A protein surface that mixes hydrophobic and charged groups asks two things of a partner: to cover the nonpolar side chains, and to accommodate charges that would otherwise be surrounded by water. The target here, a bacterial DNA-binding transcriptional regulator of the HxlR family, presents such a site, with phenylalanines, leucines and methionines lying beside lysines and carboxylates.

The target sequence is: MGLNFRSNCAISSALDLIGDKWSLLILRDMMFFGKKTFSEFAASEEKIATNILSDRLSNLEEAGIIKKGKLPDNKKTNIYSLTPKGITFLPSLIEVILWSDRNLAEHITPENKLLADIIKKDKHSFTEMMYAKLEKEIIIK

The starting design, a helical minibinder of 66 residues, is: DMKEEIKKQVRDILAEIEKKADSEKDEIYNQARNLYALLELFDVDDEELFKRIEKLMKKLKKKINQ

Predicted starting complex, target first:
């Protein structure tokens, strides 16, 4: 019994997949900071516990948002990559970034504000650039 | 253009976090790593800037002792 949805509401269903404190941070790390390995995700500033991280990665994989695999030139290291379904969350994550920049500015670090500023200059062009980069990094095994 | 503006702002941020490097080692290490990743994300070509960030990260990793 894999995914468990509380209702048919679109917002509620999204929360059941990614509404915890950690899942969007994993997506952030993959999309914007190039992280691919368990060790890289575990090293984030938010200090996710390894058992929680393992569980969240498993849930994201079961939901078809990410996939576990290997680099083409390094078969010893497990990596995680976004699926096509996972990449489609990019516009939503961008809107979370922009909302935080508008409403939580005093908490945002300078490097995160730099990213928000680049996005605000031309959100459409930034989004298209990101799709192109993320689609090239898809690993299907 | 966008890459030159990114270089300028990364240099400004890097200068500020270098001033704080002795006091907030874990946080500064993460900020430096994130600056490096942003340069890569935007395909910035500035070897000196990458090396400056790498030097800071190596210095901080020695002191973190994790």
């Amino acid at each position: 019994m894999g995914l468990n949805f509380r209702s048919n509401c679109a917002i509620s269903s999204a929360l059941d997949l990614i509404g915890d404190k950690w899942s969007l941070l994993i997506l952030r790390d993959m999309m914007f900071f190039g992280k691919k390995t368990f060790s890289e995700f575990a090293a984030s500033e938010e200090k996710i516990a390894t058992n929680i991280l393992s569980d969240r990665l498993s849930n994201l994989e079961e939901a078809g948002i990410i996939k576990k695999g290997k680099l083409p030139d390094n078969k010893k290291t497990n990596i995680y990559s976004l699926t096509p379904k996972g990449i489609t969350f990019l516009p939503s994550l961008i809107e979370v970034i922009l909302w935080s920049d508008r409403n939580l500015a005093e908490h945002i670090t300078p490097e995160n504000k730099l990213l928000a500023d680049i996005i605000k200059k031309d959100k459409h062009s930034f989004t298209e650039m990101m799709y192109a980069k993320l689609e090239k990094e898809i690993i299907i095994k | 253009d966008m890459k030159e503006e990114i270089k300028k702002q990364v240099r400004d941020i890097l200068a500020e976090i270098e001033k704080k490097a002795d006091s907030e080692k874990d946080e500064i290490y993460n900020q430096a790593r994130n600056l490096y990743a942003l340069l890569e994300l935007f395909d910035v070509d500035d070897e000196e800037l990458f090396k400056r960030i790498e030097k800071l990260m190596k210095k901080l990793k020695k002191k973190i002792n994790q």

Nothing here is measured; all structures and effects on binding are a model's predictions. Each design modifies the working design, meaning the best so far, and its substitutions are retained only if it ranks better.

The first design combines p.Val10Tyr in helix 1 with p.Arg33Gln in helix 2. Binder Val10 grazes target Leu114, while Arg33 lies near the like charge of target Lys35. The pair ranks worse. Tyr10 remains peripheral, Gln33 finds no steady partner, and binder Gln31 loses its hydrogen bond to target Glu111. Any relief of repulsion is apparently outweighed, although neither substitution can be singled out.

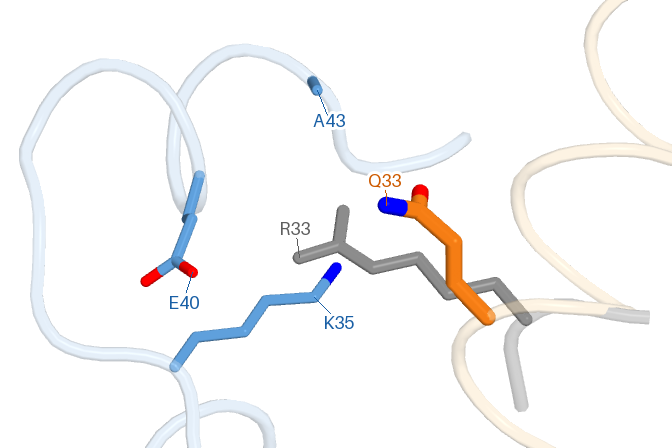
Substitution p.Arg33Gln near target Lys35, Glu40 and Ala43, with the old side chain gray, the new one orange and target residues blue. Each close-up shows one of several predicted models, with close polar atoms joined by dashes; some don't hold up in repeat predictions, and the text doesn't count them.

In helix 2, p.Asn30His replaces an amide resting against target Glu45. The design is predicted to bind more tightly, and His30 is retained. It keeps that contact, while binder Leu41 gains one with target Phe126. The imidazole may offer the glutamate a broader polar surface.

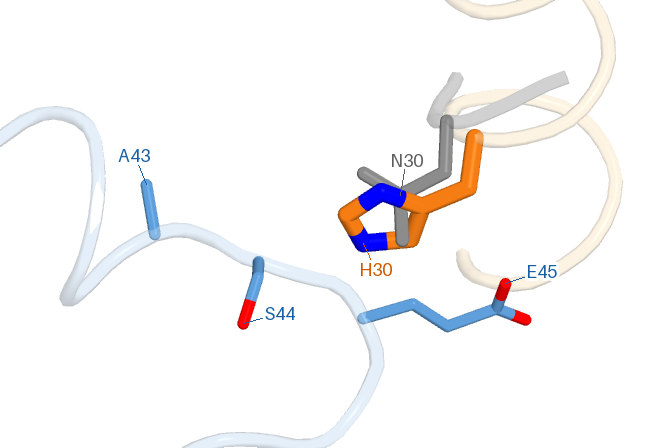
Substitution p.Asn30His beside target Ala43, Ser44 and Glu45.

Substitution p.Leu41Tyr enlarges a helix 2 residue that contacts target Phe126 and Met130 and makes a backbone hydrogen bond to Lys133. The predicted effect is strongly negative. Tyr41 reaches other target residues, hydrogen bonding to the Met31 backbone, while binder Phe42 loses target Leu115 and Ile118. Accommodating the ring seems to disrupt neighboring packing.

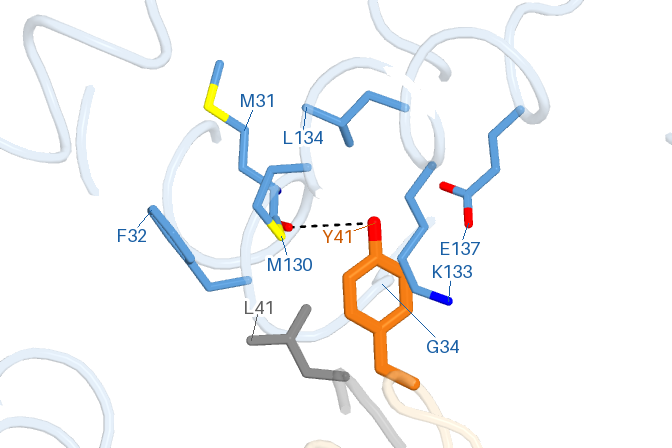
Substitution p.Leu41Tyr among target Met31, Phe32, Lys133 and Glu137.

Next, p.Glu40Lys reverses a helix 2 charge that only brushes target Lys133. The ranking is essentially unchanged, and binder Glu40 stays. The lysine is equally marginal, probably too remote for its charge to matter.

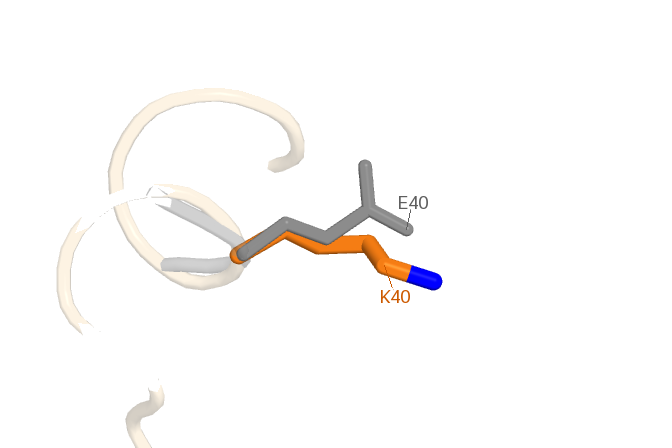
Substitution p.Glu40Lys, with no target residue near enough to draw.

Substitutions p.Leu38Val and p.Leu41Phe alter two helix 2 leucines, the former against target Leu114 and Leu115, the latter against Phe126 and Met130. This design ranks far worse. The model cannot place the binder reliably, so contacts offer no explanation.

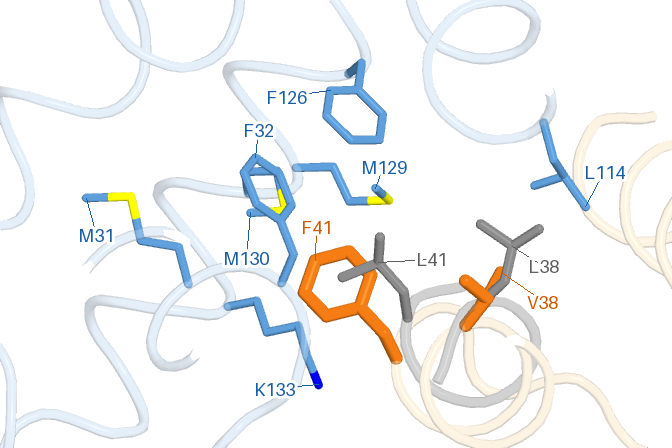
Substitutions p.Leu38Val and p.Leu41Phe with target Phe32, Leu114, Phe126 and Met130.

Another design pairs p.Gln9Arg with p.Asp26Glu. Binder Gln9, in helix 1, touches target Leu114; Asp26, in helix 2, forms a salt bridge with target Lys47. The pair comes out ahead in the prediction, and both join His30 in the working design. The earlier interactions persist, Arg9 adds a salt bridge to target Asp117, and binder Glu5 gains one to target Lys121. Added charge pairing plausibly helps, though the two contributions are not separated.

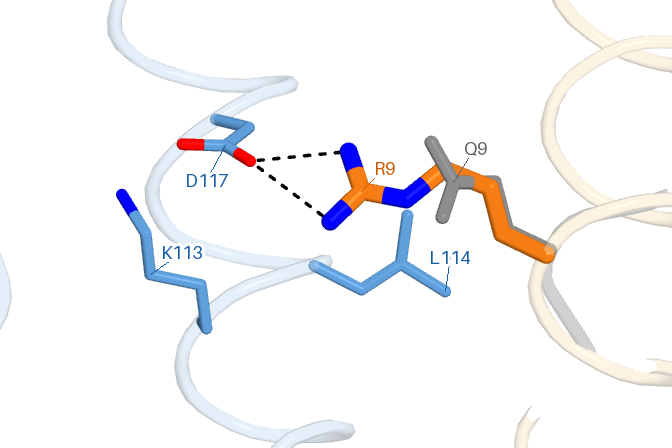
Substitution p.Gln9Arg beside target Lys113, Leu114 and Asp117.

Substitution p.Arg9Ile puts a branched hydrocarbon in place of the arginine contacting target Leu114 and Asp117. The result is expected to be a much weaker binder. Ile9 still meets Leu114, but the salt bridge disappears, as does binder Gln31's hydrogen bond. Nonpolar contact alone appears insufficient here.

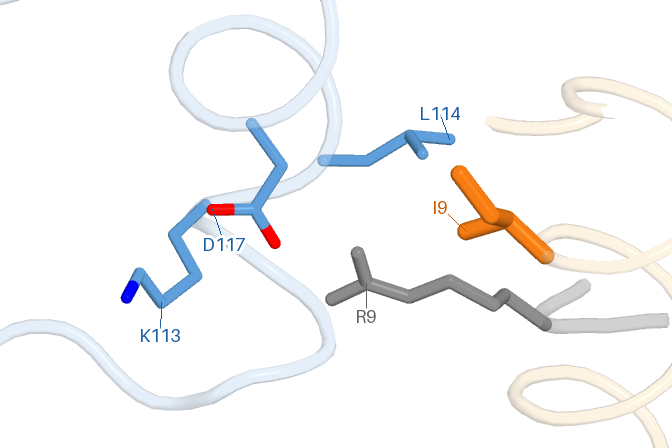
Substitution p.Arg9Ile beside target Lys113, Leu114 and Asp117.

With p.Leu38Met, a flexible chain replaces the leucine lying against target Glu111, Leu114 and Leu115. The design is predicted to bind more weakly. Met38 keeps both leucine contacts but loses Glu111, which also loses its hydrogen bond from binder Gln31. Leucine's branched shape may fit this space more closely.

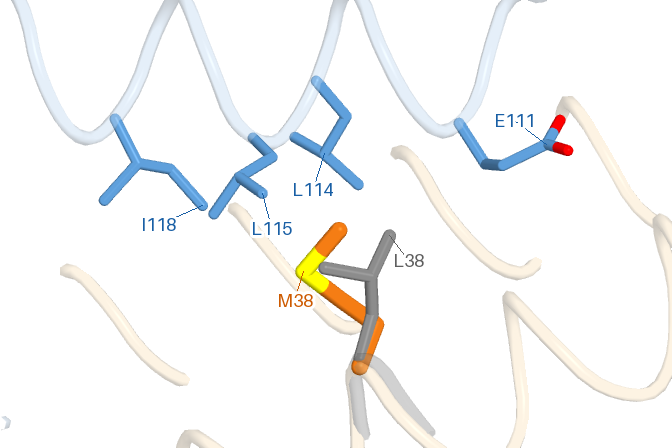
Substitution p.Leu38Met among target Glu111, Leu114, Leu115 and Ile118.

Substitutions p.His30Ile and p.Leu41Met change the residues facing target Glu45 and the Phe126 and Met130 patch, respectively. The design falls far behind in the prediction. Both new side chains keep those neighbors, but the backbone hydrogen bond to target Lys133 and binder Gln31's bond to target Glu111 are lost. These polar losses may contribute; either substitution could be responsible.

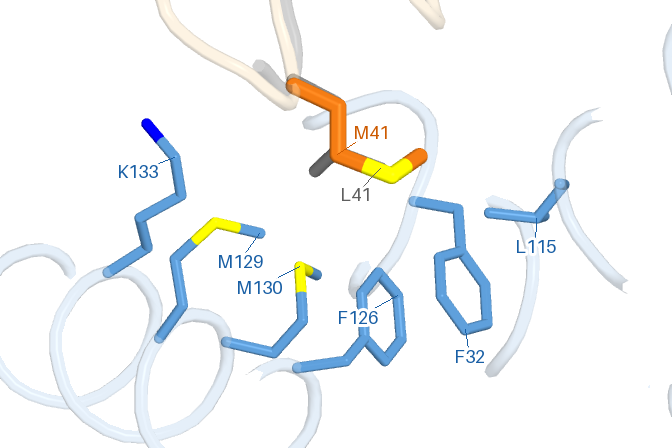
Substitution p.Leu41Met among target Phe32, Phe126, Met130 and Lys133.

The next pair is p.Arg33Trp, near target Lys35, and p.Leu41Val, against target Phe126 and Met130. Its predicted effect is negative. Trp33 only skims target Phe33 and Lys35, and Val41 makes merely glancing contacts. Valine is probably too short for the patch, though the tryptophan may share the cost.

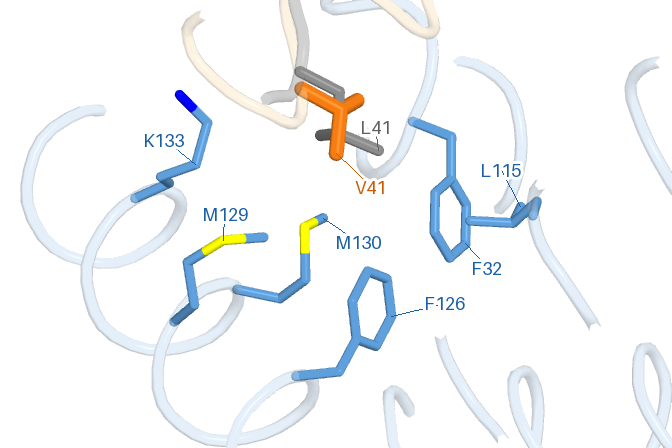
Substitution p.Leu41Val among target Phe32, Phe126, Met129 and Met130.

In helix 1, p.Ile6Val trims a side chain touching target Ile118. The design ranks about the same, so Ile6 remains. Valine preserves the contact and binder Glu5 also meets Ile118, suggesting that the extra carbon is dispensable.

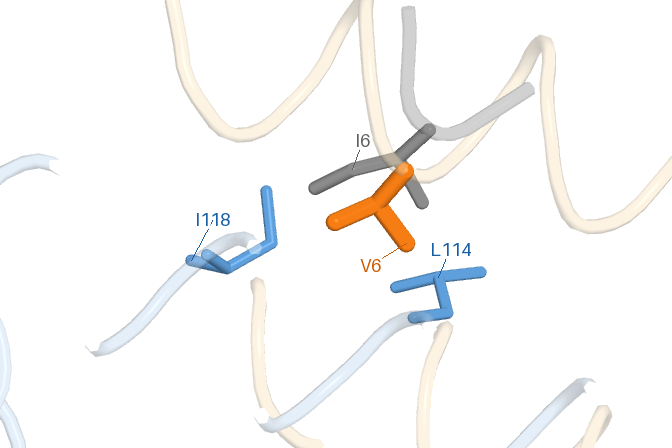
Substitution p.Ile6Val near target Leu114 and Ile118.

Substitution p.Ala37Asp introduces a carboxylate where a helix 2 methyl group meets target Phe33. It ranks worse. Asp37 gains a salt bridge to target Lys35, but binder Asn34 loses Phe33 and binder Gln31 loses its hydrogen bond. Desolvating a charge beside an aromatic ring may cost more than the ion pair returns.

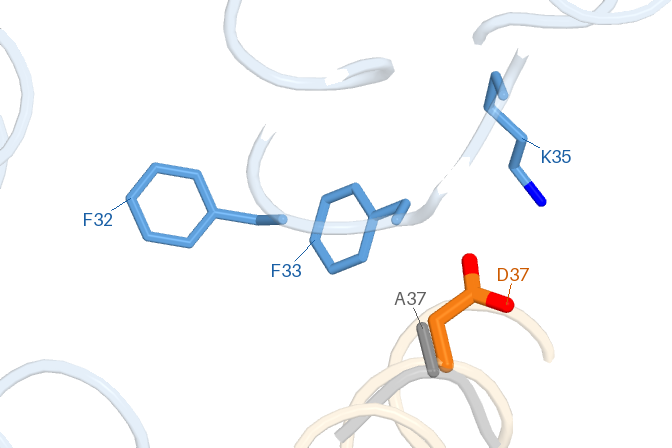
Substitution p.Ala37Asp beside target Phe32, Phe33 and Lys35.

At the end of helix 2, p.Phe42Trp expands a ring nestled among target Leu115, Ile118, Phe126 and Met129. The design is predicted to bind much more weakly. Trp42 loses Leu115, and binder Gln31's hydrogen bond again disappears. The indole is probably too large to seat in the same way.

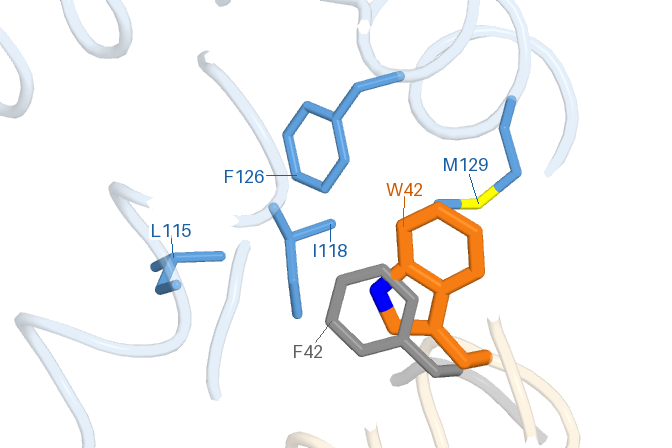
Substitution p.Phe42Trp among target Leu115, Ile118, Phe126 and Met129.

Substitutions p.Arg33Lys and p.Asn34Pro alter neighbors in helix 2. Arg33 lies near target Lys35, while Asn34 touches target Phe33 and hydrogen bonds to Glu111. The design ranks far worse. Lys33 scarcely reaches target Ala43, and Pro34 touches Glu111 without a hydrogen bond. Proline lacks a donor and tends to distort helices, making it the likelier, though unproven, cause.

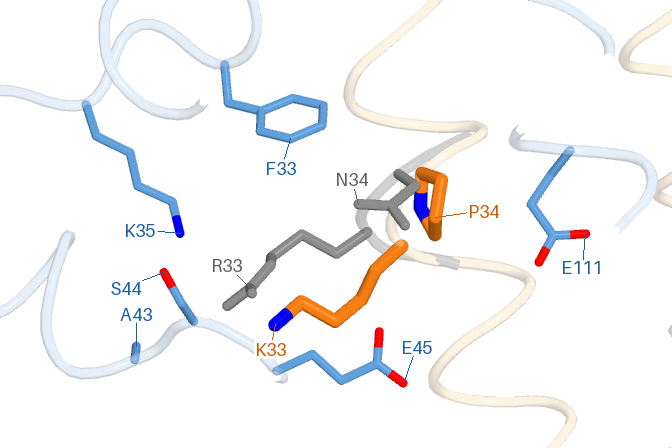
Substitutions p.Arg33Lys and p.Asn34Pro near target Phe33, Lys35, Ala43 and Glu111.

Substitution p.Leu41Trp places an indole where leucine meets target Phe126 and Met130. A much weaker binder is expected. Like tyrosine, tryptophan reaches the target's Met31 backbone and Glu137 instead, while binder Gln31 and Leu38 lose target Glu111. A bulky ring again seems to gain contacts at the expense of established ones.

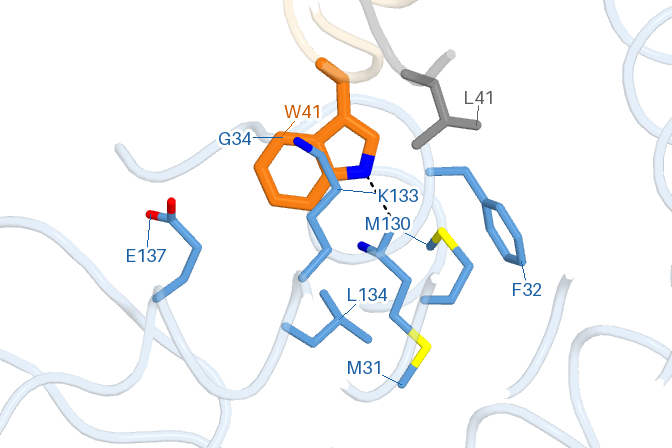
Substitution p.Leu41Trp among target Met31, Phe32, Leu134 and Glu137.

Together, p.Arg9Met and p.Leu41Phe replace the partner of target Asp117 and the leucine against target Phe126 and Met130. The predicted effect is strongly negative. No dependable binding geometry emerges, leaving no contacts to interpret, although methionine cannot supply a salt bridge.

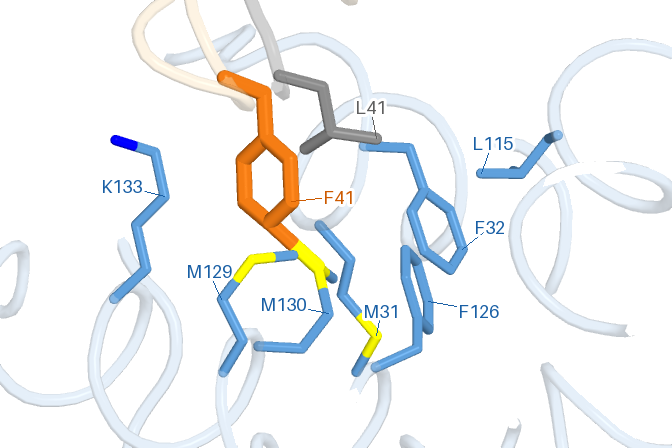
Substitution p.Leu41Phe with target Phe32, Phe126, Met130 and Lys133.

Another design couples p.Leu41Phe, at that same patch, with p.Ile13Ala, which shortens a helix 1 residue touching target Pro110. It comes out far behind in the prediction. The binder shifts: Ala13 meets target Glu111, and Phe41 lies toward target Leu134 and Glu137. The resemblance to tyrosine and tryptophan implicates the ring, without excluding a cost from alanine.

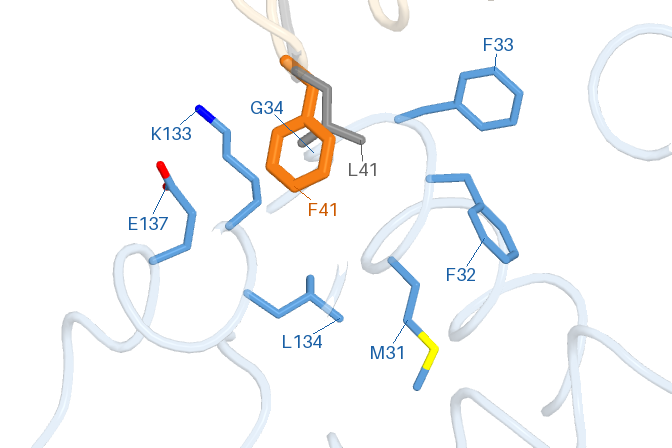
Substitution p.Leu41Phe near target Phe32, Leu134 and Glu137, with the old binder superposed on the new pose.

In helix 2, p.Gln31Arg replaces the amide that touches and hydrogen bonds to target Glu111. The design is predicted to bind more tightly, and Arg31 is retained. It forms a salt bridge with Glu111 and reaches target Thr109, although binder Asn34 gives up its own bond to Glu111. A charged partner appears to suit this carboxylate better than neutral amides do.

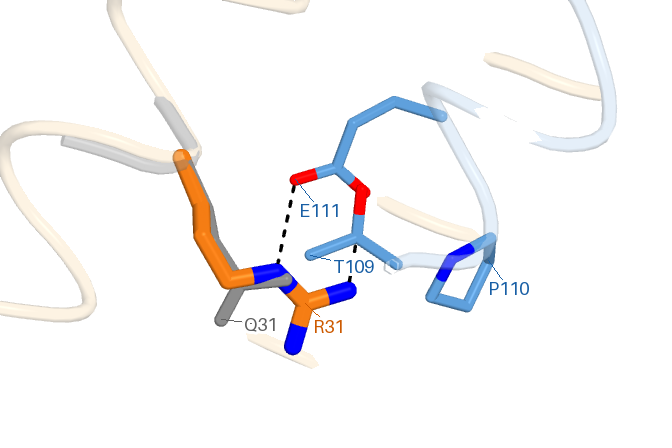
Substitution p.Gln31Arg beside target Thr109, Pro110 and Glu111.

The best design overall carries p.Gln9Arg, p.Asp26Glu, p.Asn30His and p.Gln31Arg. It ranks far better than the start, and its interface is predicted with confidence.

Its sequence is: DMKEEIKKRVRDILAEIEKKADSEKEEIYHRARNLYALLELFDVDDEELFKRIEKLMKKLKKKINQ

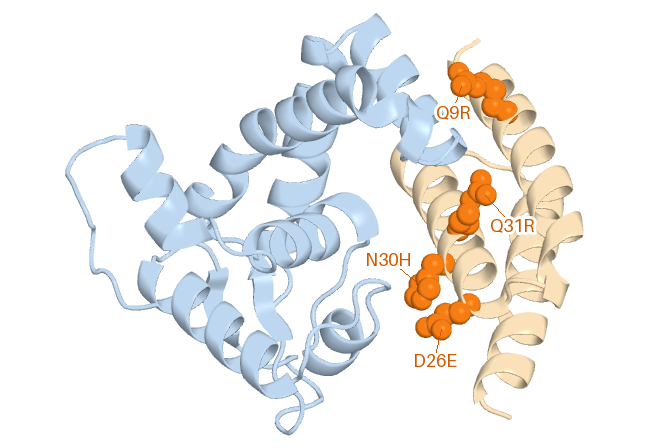
The final complex, with the target pale blue, the binder pale orange and the substituted side chains as orange spheres.

For this target, the predictions favor a closely fitted hydrophobic center flanked by complementary charges. Binder Leu38 covers target Leu114 and Leu115; Leu41 meets target Phe32, Phe126 and Met130; and Phe42 sits among target Leu115, Ile118, Phe126 and Met129. A small, neutral Ala37 suits target Phe33, while either isoleucine or valine at binder position 6 serves against target Ile118. Around this center, the favored binder offers Arg9 to target Asp117, Arg31 to Glu111 and His30 to Glu45, and its carboxylates at positions 26 and 43 pair with target Lys47 and Lys133.

The predictions disfavor aromatic rings at binder position 41, where no replacement tried appears in a design that matches leucine. They also weigh against tryptophan at 42, methionine at 38, aspartate at 37, loss of the positive charge at 9 and, less certainly, proline at 34. New contacts tend to be favored when they leave the central packing in place.